# Side-chain swaps in a minibinder for an HTH gntR-type protein

The target was an HTH gntR-type domain-containing protein from Faecalibacterium.

Target sequence: MNIIISSSSSIPIYEQIAKQIKTMIRCGKLLPGDSLPAIRVMAKQLQIGVVTVQHAYELLQKEGFIDSTVGRGSFVANINPNDPYDYNLSEIKKMLMETVKLAKDAHIGKTELLELLEECYKKHI

Starting binder sequence: PNEPLTAEQYEDIAYMMLFMERSGKKDALKELISKLENGKIDFNYMYKLADEYPEFDAFLQELMNQ

Computed backbone of the complex, before any changes:
């Protein structure tokens, strides 16, 4: 499992870990029933705190991406891949809500935000 | 080395101390406190403790669990 931590990023380390694992699950690199490393193994591999990894795994479990059983470890949850549109739409909505909060703090209006979205589509098409 | 501990390292130490206290590991707790007072703790020492006490993972899951 290849996770890259940026200590210079403004994003907390536990969120960086959780985001990368979510991406691996969404793209199929991690499949339902796959095991995640024990938190101590992950922490040693990344050279970070054990509790930091637990925070990341707890976030993933609360969002429904993994199931953790005490004494049995953590496993990728059985997400319904036959309806990925509804799941991805929920996640996109969460990201848009955070983007709108940031835009309001920066005094970026809806029209300008729509222009930024258009730029994003140009880069990905 | 004797560099200041980071907040992340202090968080690991605090949870390990709580685990040792609740598990009745009095001698291990005394040793950990002694190393902390002497500035001899780093992440590698904490990884060694986590390997020695694998039930620490379960403790964290229960304490932080939903």
């Amino acid at each position: 499992m290849n996770i890259i931590i940026s200590s210079s990023s403004s994003i907390p380390i536990y969120e960086q870990i959780a985001k990368q694992i979510k991406t691996m699950i969404r793209c199929g690199k991690l499949l339902p029933g796959d095991s995640l490393p024990a938190i101590r193994v992950m922490a040693k591999q990344l050279q970070i705190g054990v509790v930091t990894v637990q925070h990341a795994y707890e976030l993933l479990q609360k969002e429904g991406f993994i199931d953790s059983t005490v004494g049995r470890g953590s496993f990728v949850a059985n997400i319904n891949p036959n309806d990925p549109y509804d799941y991805n739409l929920s996640e996109i909505k969460k990201m848009l809500m955070e983007t709108v909060k940031l835009a309001k703090d920066a005094h970026i209006g809806k029209t300008e935000l729509l222009e930024l979205l258009e730029e994003c589509y140009k880069k990905h098409i | 080395p004797n560099e200041p501990l980071t907040a992340e390292q202090y968080e690991d130490i605090a949870y390990m101390m709580l685990f040792m206290e609740r598990s009745g590991k009095k001698d291990a707790l005394k040793e950990l406190i002694s190393k902390l007072e002497n500035g001899k703790i780093d992440f590698n020492y904490m990884y060694k403790l986590a390997d020695e006490y694998p039930e620490f993972d379960a403790f964290l899951q229960e304490l932080m669990n939903q």

All structures and binding outcomes here were predicted by computation, and none came from an assay.

## Design 1: E8Y and M64H

In binder helix 1, E8 lay against target I48 and G49 and hydrogen-bonded to T52 and the G49 backbone. M64, in helix 4, rested on target V51, Q54 and H55. Swapping them to tyrosine and histidine was disfavored by the calculation, and the starting binder remained the current lead.

Y8 packed on target I13 and T52 without the hydrogen bonds, while H64 touched Q54 and E58. Either the lost polar anchoring or the lost methionine packing could have been responsible.

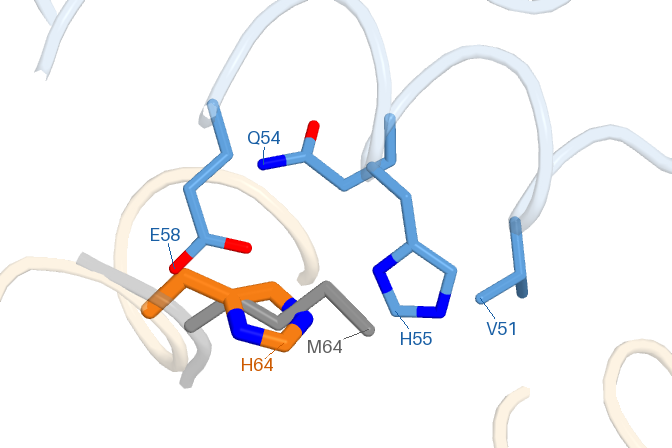
M64H is shown near target V51, Q54, H55 and E58, with the old side chain gray, the new one orange and target residues blue. Only one of the repeated predictions is pictured each time, with dashes for its possible hydrogen bonds; the discussion ignores those that don't recur across predictions.

## Design 2: F56A and Q66H

Binder F56, in helix 4, only grazed target V50, and the terminal Q66 had no steady target contact. This pair was predicted to diminish binding sharply and was dropped.

No reliable binding pose emerged. The old contacts explained little, although removing a large aromatic ring may have undermined the binder's own packing.

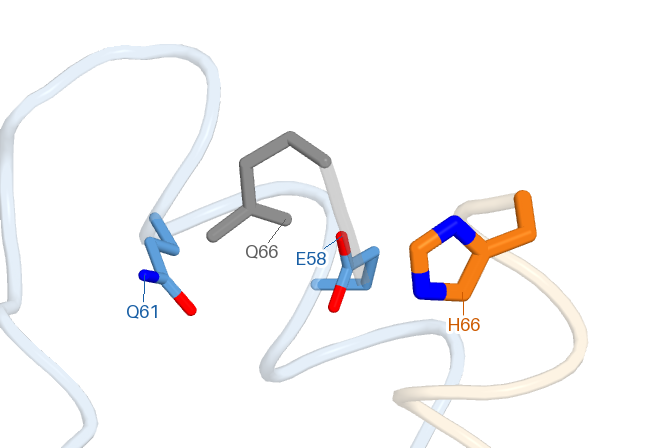
Q66H is shown near target E58 and Q61, with the variant laid onto the earlier pose.

## Design 3: E8G and Y47Q

E8G removed the binder side chain that bonded to target G49 and T52. Y47Q replaced a helix 3 tyrosine that packed on target A43, K44, Q47 and V50 and hydrogen-bonded to the A43 and I48 backbones. By the score, the design was far inferior to the current lead.

The complex could not be modelled with confidence. Stripping two anchors together was a plausible cause, and glycine may also have weakened helix 1.

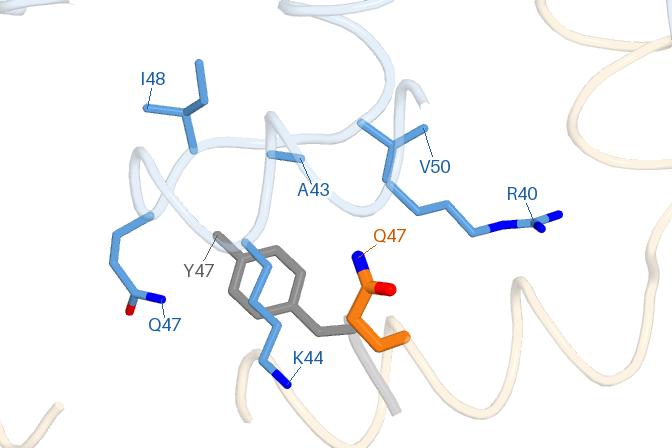
Y47Q is shown among target R40, A43, K44, Q47, I48 and V50.

## Design 4: F43Q

F43, in binder helix 3, lay on the target loop at I48 and G49. The calculation favored glutamine here, and this design became the current lead.

Q43 hydrogen-bonded to the target I48 backbone, suggesting that the loop suited an amide better than a nonpolar ring. Binder D51 also gained a salt bridge to target K44, and D57 shifted its packing from I39 to R40, while binder E8 and Y47 lost some packing. Part of the benefit may therefore have been indirect.

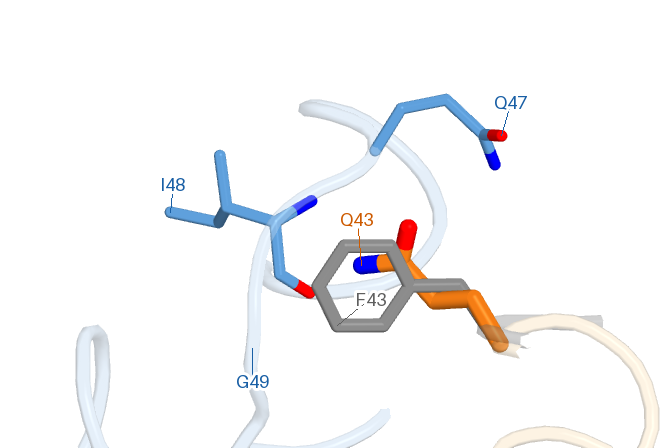
F43Q is shown beside target Q47, I48 and G49.

## Design 5: Y47W and E62A

Binder Y47 bonded to the target A43 and I48 backbones and packed on A43, K44 and Q47, while E62, in helix 4, leaned on target V70. With tryptophan and alanine in their places, predicted binding was essentially unchanged, and the current lead stayed.

W47 packed on target Q47 and I48 and retained the I48 backbone bond, though binder Q43 lost its own. A62 hardly reached V70. Another aromatic ring seemed acceptable at 47, unless the swaps had offsetting effects.

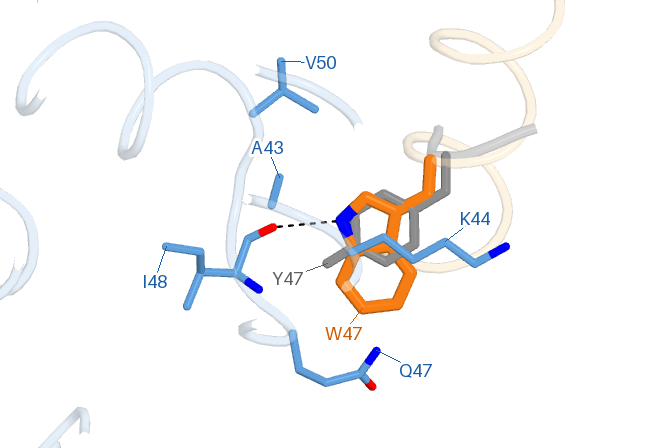
Y47W is shown with target A43, K44, Q47, I48 and V50.

## Design 6: D57Q and Q61M

In binder helix 4, D57 engaged target R40 through packing, a salt bridge and a backbone hydrogen bond. Binder Q61 touched target V70 and G73 and bonded to the G71 backbone. Together the swaps were predicted to boost binding, and both joined F43Q in the current lead.

Q57 packed on target I39 and bonded to its backbone, while M61 lay along S68, T69 and V70. Binder Y47, L60 and M64 gained packing on target V50, V51 and H55, respectively. Better surface fit may have outweighed the losses, which included the salt bridge from binder D51 to target K44. Neither swap could be credited alone.

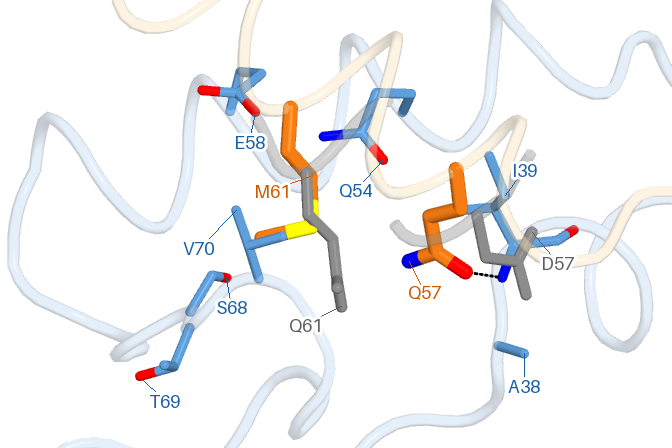
D57Q and Q61M are shown with target A38, I39, Q54, E58, S68, T69 and V70.

## Design 7: D51R and E62M

D51, in binder helix 3, formed a salt bridge with target R40, and binder E62 packed on V70. The calculation strongly disfavored this pair of swaps, which was discarded.

No dependable pose was found. Arginine at 51 would have put positive charge near target R40 and K44, making repulsion a likely explanation, though E62M could have contributed.

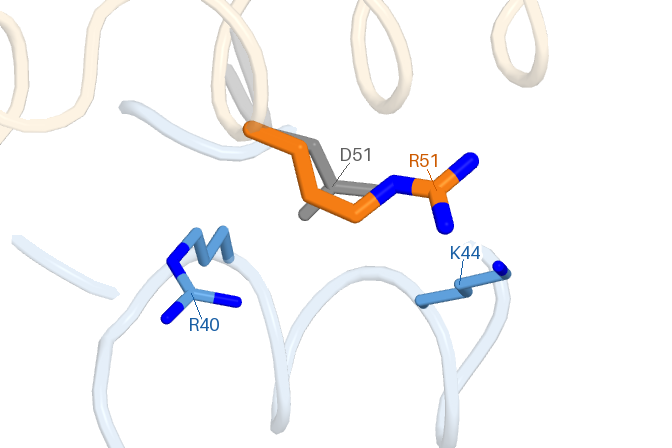
D51R is shown near target R40 and K44, with the variant laid onto the earlier pose.

## Design 8: E11D and L60I

Binder E11, in helix 1, packed on target V51 and hydrogen-bonded to H55. L60, in helix 4, covered target V51 and Q54. These conservative swaps gave a design far inferior by the score, leaving the current lead in place.

The shorter D11 lost the H55 bond and scarcely met V51, and I60 kept only Q54. Binder F56, Q57 and M61 also lost contacts. Reach and branching apparently mattered even with charge and hydrophobicity preserved.

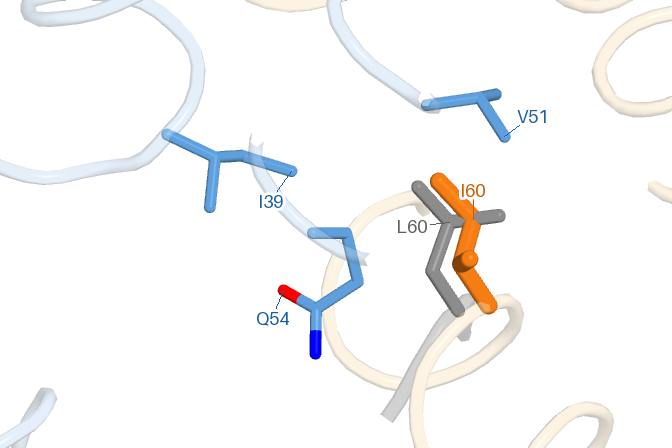
L60I is shown near target I39, V51 and Q54.

## Design 9: E8Q and Q9T

In the current lead, binder E8 bonded to the target G49 backbone and to T52, on which it also packed. Its neighbor Q9 made no lasting target contact. The design was superior by the score, so both swaps were carried forward.

Q8 preserved the hydrogen bonds and packed on G49 instead of T52, while T9 stayed off the target. A neutral amide may have cost less to shield from water than a carboxylate, but E8Q was never tested alone.

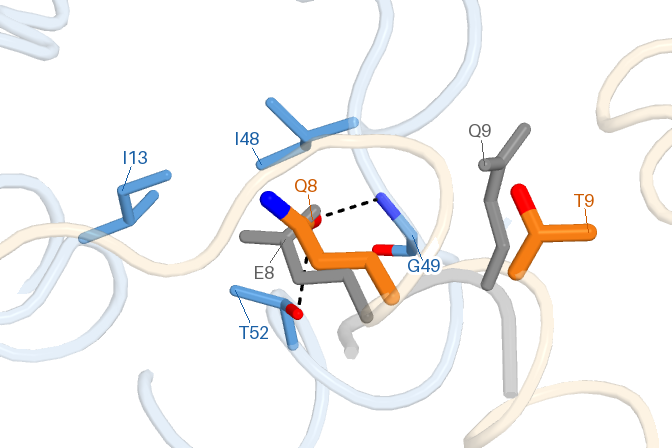
E8Q and Q9T are shown with target I13, I48, G49 and T52.

## Design 10: Q8M and M61K

Binder Q8 hydrogen-bonded to target G49 and T52, and M61 lay on S68, T69 and V70. A large drop in binding was predicted for methionine at 8 with lysine at 61, and neither was kept.

M8 touched target I13, I48, G49 and T52 but made no hydrogen bonds. K61 packed on E58 and S68, leaving T69 and V70. Broader packing at 8 probably could not offset the lost bonds, the poorer coverage at 61, or both.

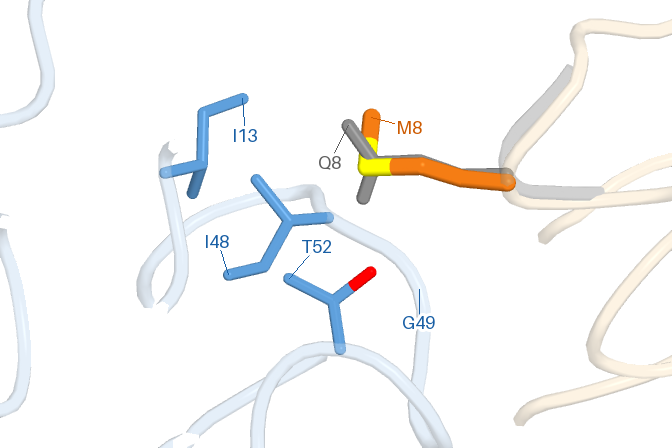
Q8M is shown with target I13, I48, G49 and T52.

## Design 11: Y47F

This swap removed only the hydroxyl from binder Y47, which bonded to the target A43 and I48 backbones and packed on A43, K44, Q47 and V50. The calculation showed no clear preference, and the current lead retained tyrosine.

F47 lost the hydrogen bonds but kept the packing and added target I48. Along with the tryptophan result, this suggested that the ring mattered more than the hydroxyl.

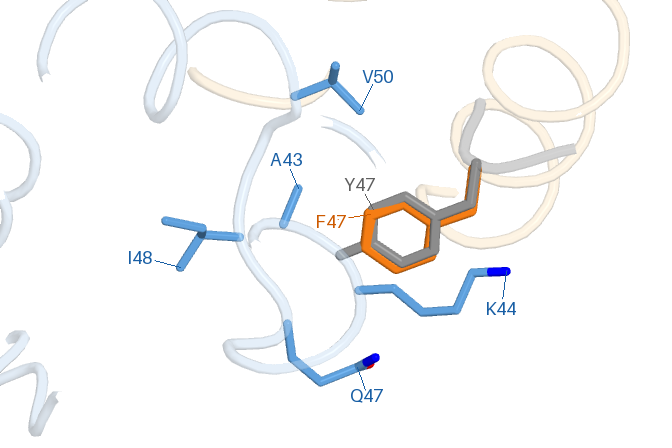
Y47F is shown among target A43, K44, Q47, I48 and V50.

## Design 12: N2E and M64R

N2, in the binder's N-terminal loop, had no persistent target contact, whereas M64 now spanned target Q54, H55 and E58. Predicted binding diminished with these swaps, so the current lead held.

E2 remained free of the target. R64 formed a salt bridge with E58 but left Q54 and H55. Methionine's packing may have been worth more than a charge pair, consistent with the histidine variant, which also lost H55.

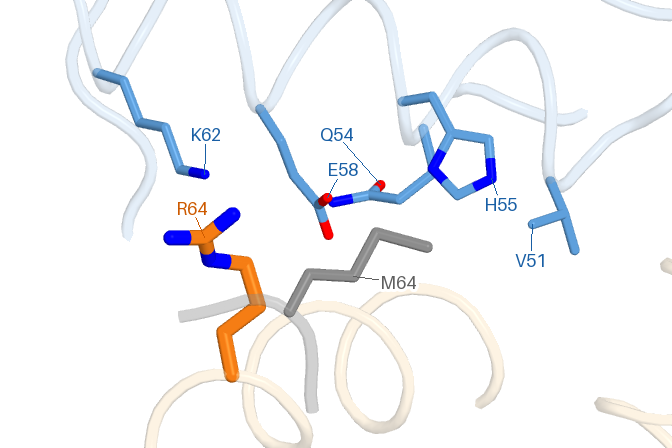
M64R is shown with target V51, Q54, H55, E58 and K62.

## Design 13: N2T

Binder N2, with no regular target partner, was swapped to threonine. The design was about level with the current lead by the score and was not adopted.

T2 found no steady partner either, as expected for a loop position away from the interface.

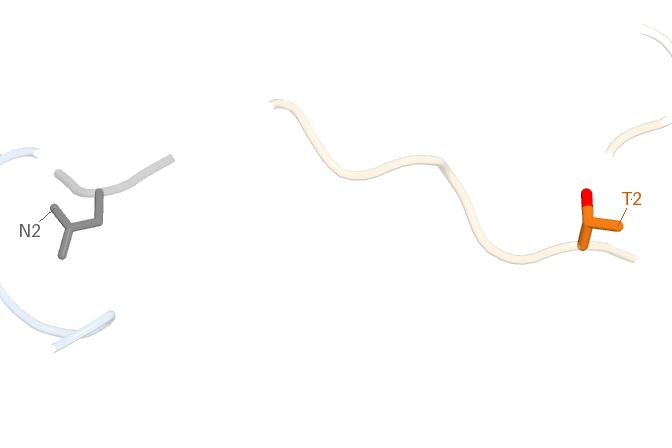
N2T is shown with the old binder laid onto the new pose and no target residue close enough to draw.

## Design 14: A50L and E62W

A50, in binder helix 3, lightly brushed target R40 and V50, and binder E62 rested on V70. The larger pair was disfavored by the calculation and set aside.

L50 packed on target I39, R40 and V50, while W62 had no steady contact. Helix 4 gained contacts with target Q54, K62 and V70, but binder E11 lost its bond to H55, Q57 its bond to I39, and Q8 its packing on G49. The added bulk may have shifted the binder off established anchors.

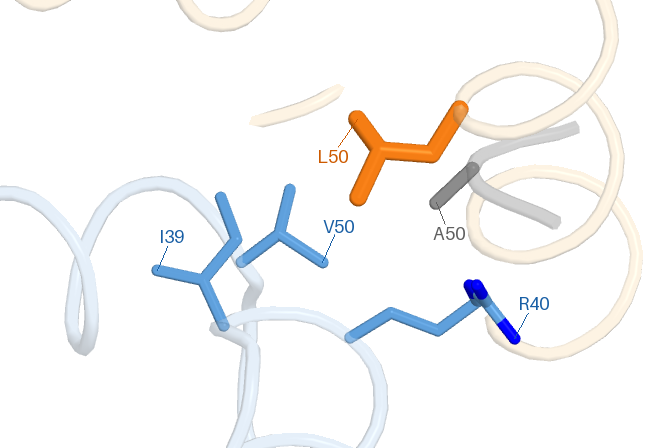
A50L is shown with target I39, R40 and V50.

## Design 15: F56R

Binder F56, by now packed on target V50, was swapped to arginine. This single change was predicted to diminish binding severely, and phenylalanine stayed.

The variant yielded no trustworthy pose. Taken with the earlier design containing F56A, this suggested a need for hydrophobic bulk, perhaps to support the binder's fold as well as to cover V50.

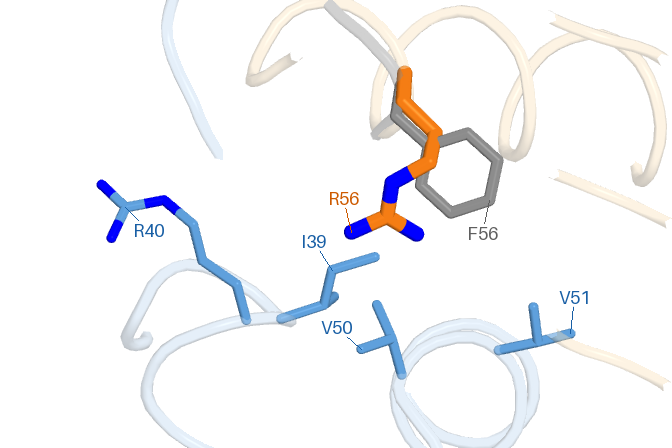
F56R is shown near target I39, R40, V50 and V51, with the variant laid onto the earlier pose.

## Design 16: Q43E and L60I

At this stage binder Q43 only skimmed target I48, G49 and V50, while L60 packed on V51 and Q54. The resulting design was inferior by the score and did not replace the current lead.

E43 made the same faint contacts, and I60 again lost V51. That repeated loss pointed toward isoleucine's shape, although the new charge at 43 could not be excluded.

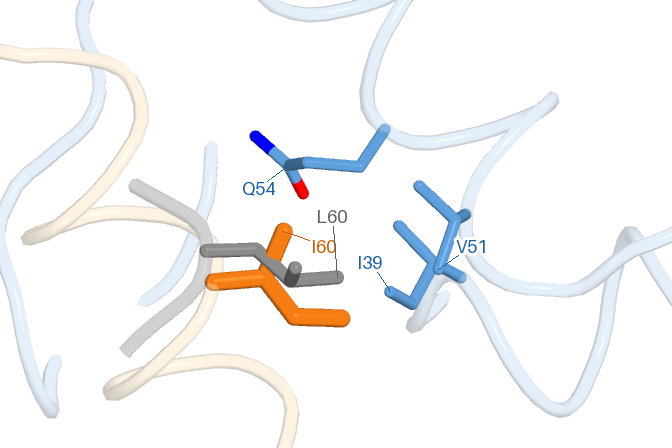
L60I is shown beside target I39, V51 and Q54.

## Design 17: E11H and N65M

Binder E11 packed on target V51 and bonded to H55, and N65, at the end of helix 4, was only marginally near target E58 and Q61. The calculation disfavored these swaps, and the current lead was unchanged.

H11 lost the H55 bond and most V51 contact, while M65 added nothing at the interface. As with aspartate, the likely problem was losing glutamate's combination of reach and hydrogen bonding.

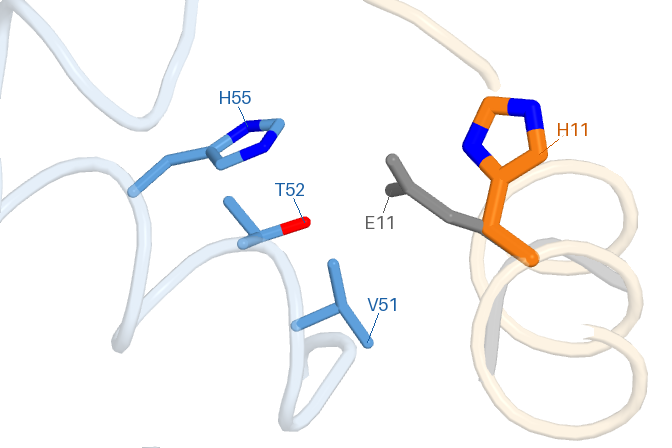
E11H is shown with target V51, T52 and H55.

## The final design

Design 9 was the best overall, carrying E8Q, Q9T, F43Q, D57Q and Q61M. It was far superior to the starting binder by the score, and its interface was predicted with confidence.

Final binder sequence: PNEPLTAQTYEDIAYMMLFMERSGKKDALKELISKLENGKIDQNYMYKLADEYPEFQAFLMELMNQ

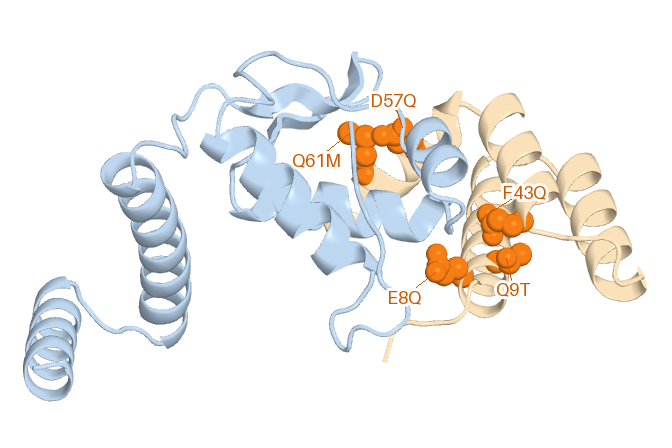
The whole final complex is shown with the target pale blue, the binder pale orange and side chains that differ from the start as orange spheres.

## What this target wants from a binder

The predictions favored polar anchors around target G49 to H55: binder Q8 bonding to G49 and T52, and a full-length glutamate at 11 reaching H55. Binder D12 bonded to the V50 and V51 backbones and Y15 covered V51, though neither was varied.

In helix 3, the calculations favored glutamine over phenylalanine at 43, an aromatic ring at 47, and an acid at 51 facing target R40. In helix 4, they favored F56 on target V50, leucine at 60 on V51 and Q54, Q57 at I39 together with M61 along S68 to V70, and methionine at 64 across Q54, H55 and E58.

The predictions argued against arginine at binder 56. With less certainty, because the swaps came in pairs, they also argued against positive charge at 51, 61 or 64, isoleucine at 60, added bulk at 50 and 62, and losing the hydrogen bonds at 8 or 11.